Editing a nanobody against a TfoX/Sxy family protein

The target is a TfoX/Sxy family protein from Gammaproteobacteria.

Target sequence: MKLRDMKGLGPKTEQQLMAIGIQSPEDLKRIGAVPVFLQLQRTRGTAVSLNFLYALVGAIENKSWQEIAKTEKSRLIQELEGYKEFANHNQDGDSHFTW

Starting nanobody, numbered sequentially along the chain: QVQLVESGGGLVQAGGSLRLSCAVSGRTSFIFAVGWFRQAPGKEREFVATIIWKIGRTLYADSVKGRFTISRDTAKNMVFLQMNSLKIEDTALYYCAVGLPGSPGGLREPSEYDYWGQGTQVTVSS

All structures here are predicted, and effects on binding are computed from them rather than measured.

Trial 1 is G99I, at a binder CDR3 glycine with no steady target contact. For binding to the target, the edit is predicted to be detrimental. The variant has no reliable pose. A branched side chain may crowd the base of the loop or restrict its backbone.

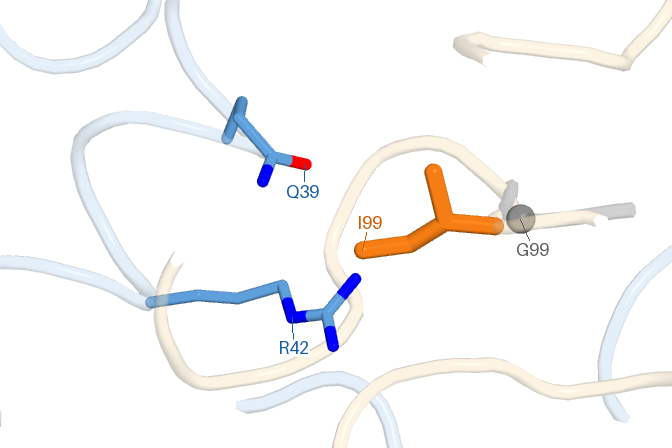
G99I near target Q39 and R42, with the old residue in gray, the new side chain in orange and target residues in blue. Here and below, any dashes link polar atoms that lie close in one sampled model; the text follows the consensus of the predictions, so the two can differ.

Trial 2 is F32H in CDR1, where the phenylalanine rests against target I31 and Q39. With F32H in place, the target is predicted to be engaged worse than by the working design, still the starting sequence. The binder's placement becomes uncertain, perhaps because a smaller, more polar ring covers I31 poorly.

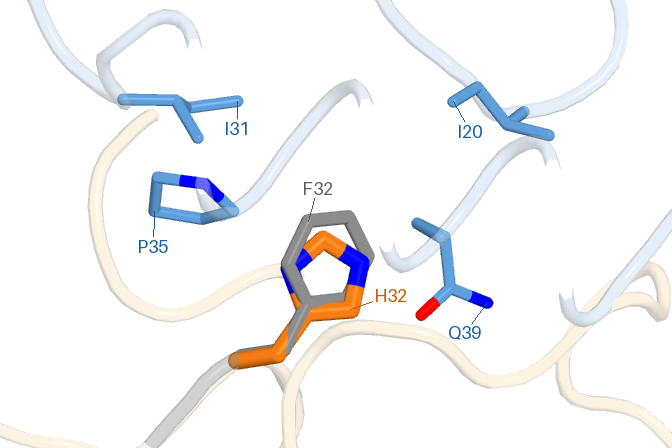
F32H laid onto the earlier design's pose, with target I20, I31, P35 and Q39.

Trial 3 evaluates G99E, again replacing the glycine that lacks a steady partner. This binder is expected to bind more weakly than the working design. No dependable pose emerges. Since charged and hydrophobic replacements both lose ground, glycine's small size or flexibility probably matters.

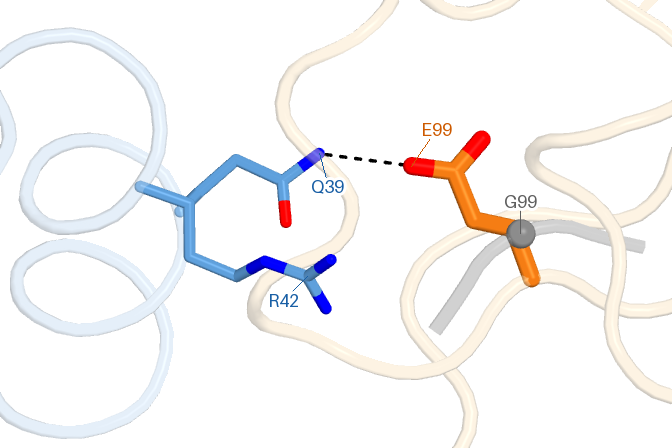
G99E beside target Q39 and R42.

Trial 4 is Y115R in CDR3, where the tyrosine lies against target H89 and hydrogen-bonds to it. Applied to this binder, the edit is predicted to benefit binding, and it is carried forward. R115 contacts target N90 and forms a salt bridge with target D92. The binder backbone also gains hydrogen bonds, from V2 to N90 and from D114 and W116 to D92. The positive charge may help draw in this acidic stretch of the target.

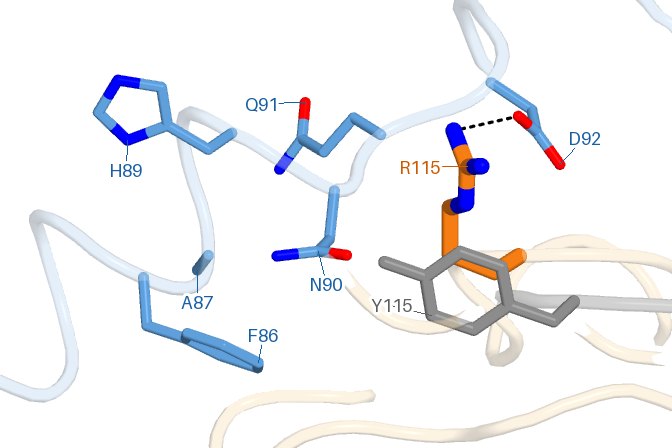
Y115R with target F86, A87, H89, N90, Q91 and D92.

Trial 5 is I55N in CDR2, where the isoleucine sits against target D27 and I31. Judged against the working design, the edit greatly diminishes predicted binding. The variant cannot be placed with confidence. A polar amide is probably a poor substitute for isoleucine's close nonpolar fit on this helix.

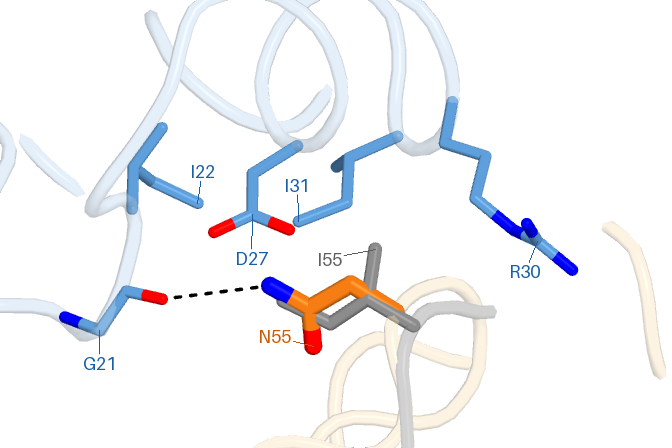
I55N with target G21, I22, D27, R30 and I31.

Trial 6 is G102N, at a CDR3 glycine whose backbone hydrogen-bonds to target Q39. For binding, the edit is computed to be about neutral, and it is not kept. N102 only grazes target R42 and A87, so the added amide appears to find no useful partner.

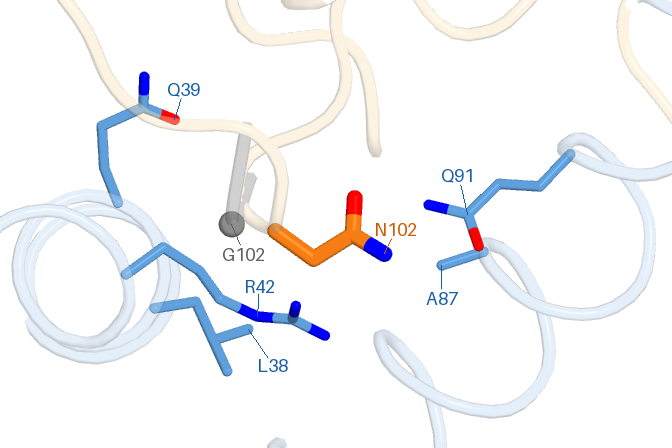
G102N among target L38, Q39, R42, A87 and Q91.

Trial 7 is F32D, replacing the ring that lies on target I31 and Q39. With aspartate in place, modelled engagement is far worse than with the working design. No trustworthy pose results. Together with the milder loss from histidine, this suggests that the position needs a large, mostly nonpolar surface.

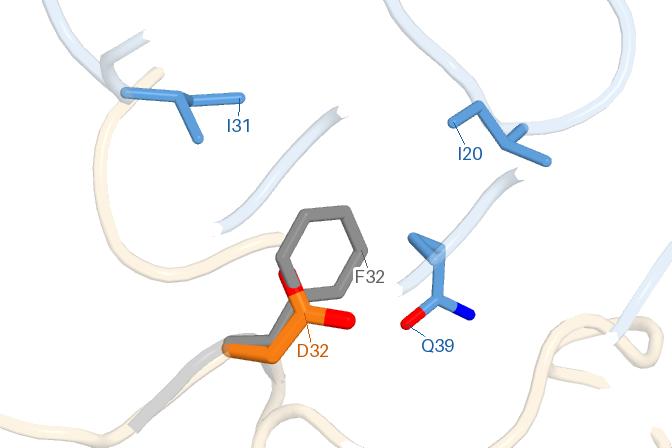
F32D laid onto the earlier design's pose, with target I20, I31 and Q39.

Trial 8 evaluates L100P, at a CDR3 leucine touching target F86 and A87. This binder is predicted to bind about as strongly as the working design, which keeps its leucine. P100 has no steady target contact, and the binder adopts a different pose. Proline may reshape the loop, so the tie does not show that leucine is dispensable in the original pose.

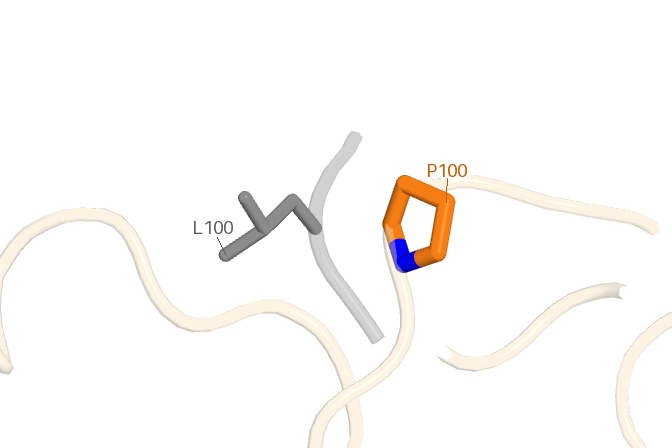
L100P with the old binder laid onto the new pose and no target residue close enough to draw.

Trial 9 is F30S in CDR1, where the ring packs against target G82, Y83 and F86. In this binder, the edit is predicted to be highly detrimental to binding. The complex is no longer well defined. Small, polar serine presumably cannot cover the aromatic patch on this helix.

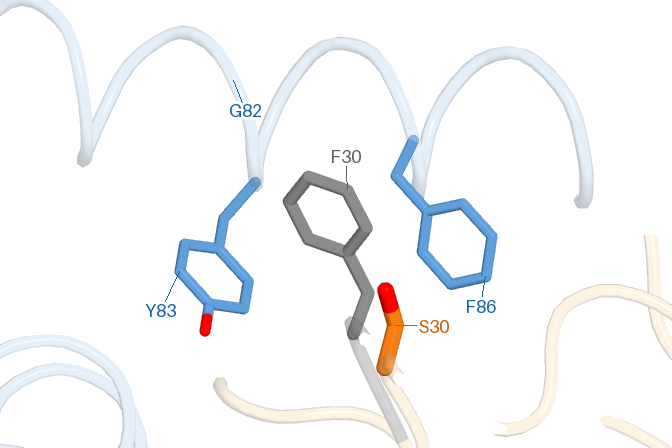
F30S facing target G82, Y83 and F86.

Trial 10 is F30G, removing the same ring from target G82, Y83 and F86. Compared with the working design, it confers much weaker computed binding. Again there is no reliable pose. Glycine and serine fare alike, which points to loss of the ring as the likely cause.

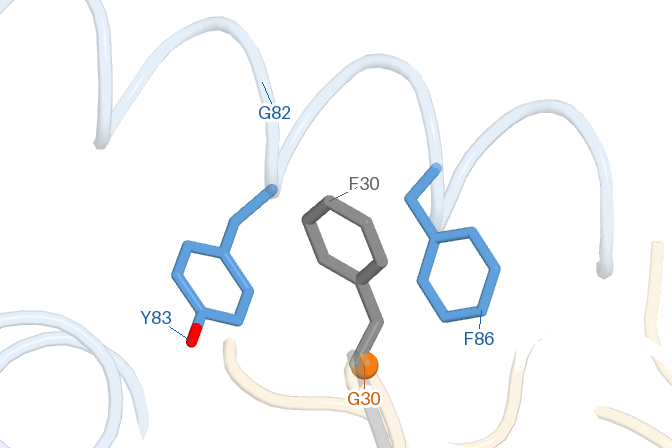
F30G facing target G82, Y83 and F86.

Trial 11 is F32W, at the phenylalanine contacting target I31 and Q39. For binding to the target, the edit is predicted to be beneficial, and it joins the working design. W32 keeps those partners and also reaches target I20, P35 and V36. The larger indole seems to fill a hydrophobic patch that phenylalanine only partly covers, consistent with the losses from histidine and aspartate.

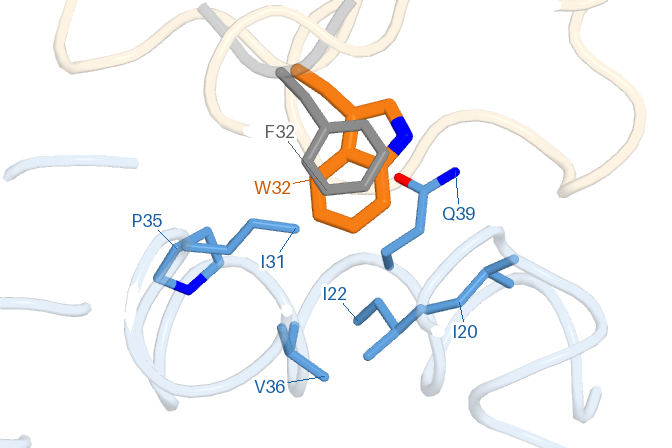
F32W among target I20, I22, I31, P35, V36 and Q39.

Trial 12 is I55T, where the isoleucine now touches target D27, R30 and I31. With threonine in place, the target is expected to be engaged far worse than by the working design. The docking is uncertain. Threonine shares isoleucine's branching but is shorter and more polar, so branching alone appears insufficient.

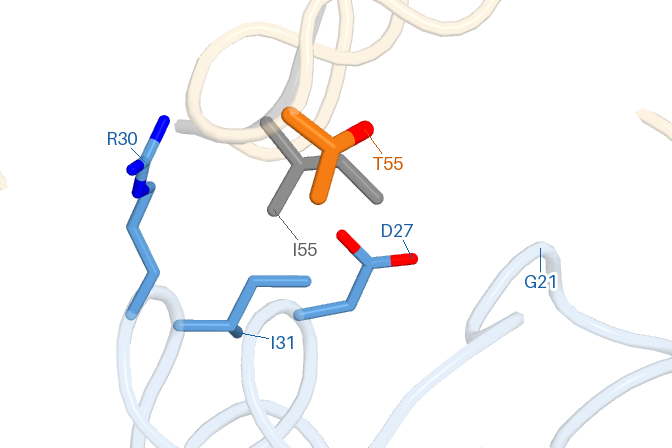
I55T with target G21, D27, R30 and I31.

Trial 13 evaluates P101K, at a CDR3 proline nestled against target P35, L38 and Y83. This binder is predicted to bind much more weakly than the working design. It settles into no convincing pose. Lysine brings a long, charged chain to a largely nonpolar site and removes proline's backbone constraint, and either change could be responsible.

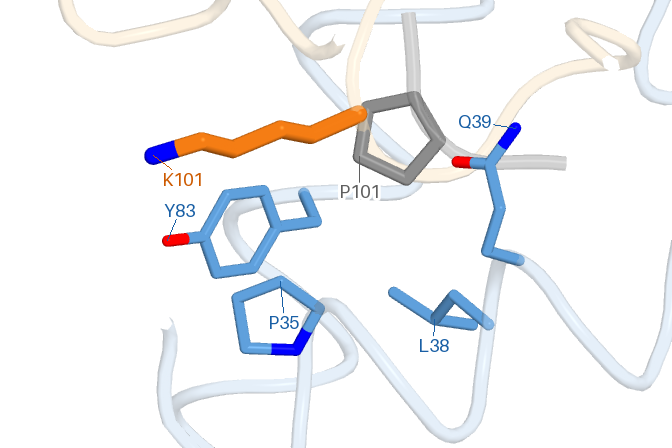
P101K with target P35, L38, Q39 and Y83.

Trial 14 is G105D, at a CDR3 glycine that brushes target I20, Q39 and T43. Applied to this binder, the edit is predicted to be roughly neutral for binding, and it is set aside. D105 makes only glancing contact with T43, suggesting a peripheral position where the charge matters little.

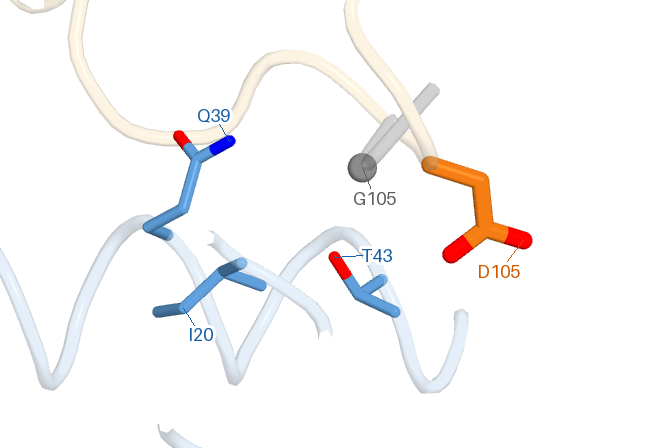
G105D near target I20, Q39 and T43.

Trial 15 is I55M, again at the isoleucine lying on target D27, R30 and I31. Judged against the working design, the edit sharply reduces modelled binding. The pose is unreliable. Methionine is hydrophobic but unbranched and flexible. Taken with asparagine and threonine, it suggests that the site needs both isoleucine's shape and its nonpolar character.

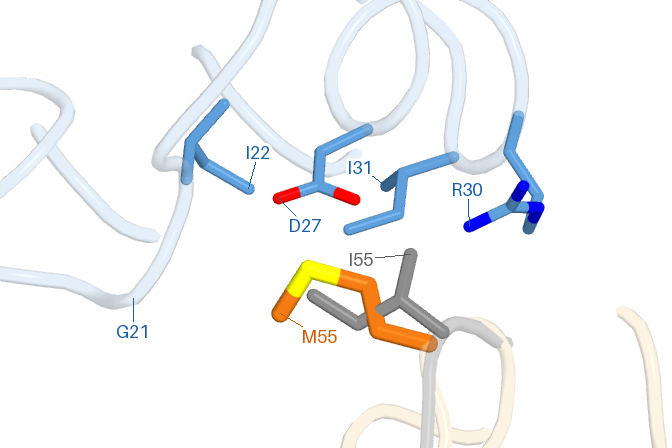
I55M with target G21, I22, D27, R30 and I31.

Trial 16 is E112G, at a CDR3 glutamate with no lasting target contact. For binding, the edit is computed to be beneficial, and it is carried forward. G112 has no steady partner either. Elsewhere, binder R57 regains a hydrogen bond to target Q23 that the starting design had, while the backbone of binder S103 loses one to target Q39. These contacts do not clearly explain the gain, though an indirect effect through loop shape or charge is possible.

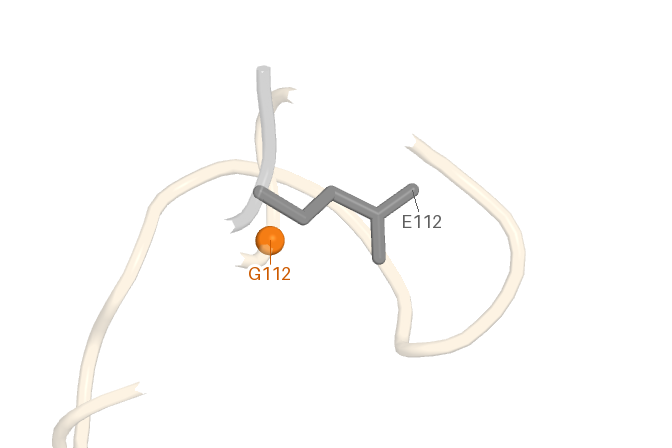
E112G, with no target residue near enough to draw.

Trial 17 is S103F, at a CDR3 serine lightly touching target Q39 and R42. With S103F in place, predicted engagement is worse than with the working design, so serine stays. F103 lies against target Q91 instead. That polar partner may offer too little to offset the cost of accommodating a bulky ring.

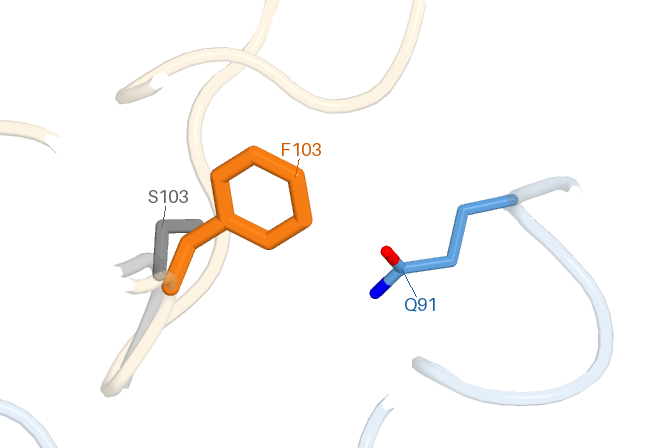
S103F beside target Q91.

The best design overall carries F32W, E112G and Y115R. It is predicted to bind far better than the starting nanobody, and its interface is modelled with confidence.

Final sequence: QVQLVESGGGLVQAGGSLRLSCAVSGRTSFIWAVGWFRQAPGKEREFVATIIWKIGRTLYADSVKGRFTISRDTAKNMVFLQMNSLKIEDTALYYCAVGLPGSPGGLREPSGYDRWGQGTQVTVSS

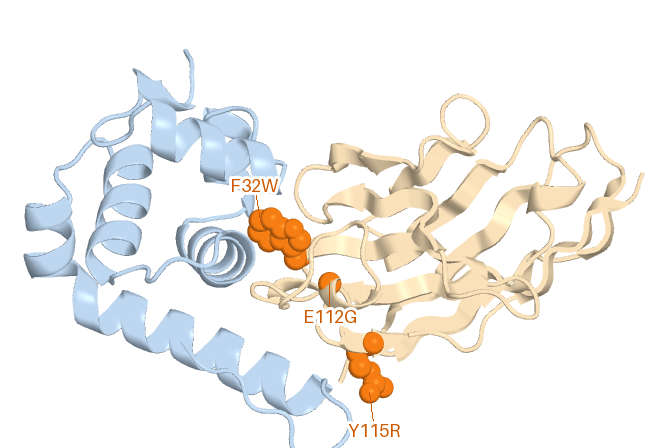
The whole final complex, with the target in pale blue, the binder in pale orange and side chains that differ from the start as orange spheres.

The predictions favor a binder that covers the nonpolar patches on the target's helices with closely fitting side chains. Binder position 30 suits phenylalanine against target G82, Y83 and F86. Position 32 favors a large aromatic, with tryptophan spanning target I20, I31, P35, V36 and Q39. Position 55 favors isoleucine against target D27, R30 and I31, and position 101 proline against target P35, L38 and Y83.

Polar contacts surround this core. Binder R57, never edited, pairs with target D27 and hydrogen-bonds to target G21 and Q23. Arginine is preferred to tyrosine at binder position 115, where it contacts target N90, although its salt bridge to target D92 is absent from the final model. Glycine is favored at binder positions 99 and 112, apparently for indirect reasons.

The predictions argue against small or polar replacements at binder positions 30 and 32, even conservative swaps at 55, lysine at 101 and added bulk at 99 or 103. The edits tried at 100, 102 and 105 are tolerated but bring no predicted gain.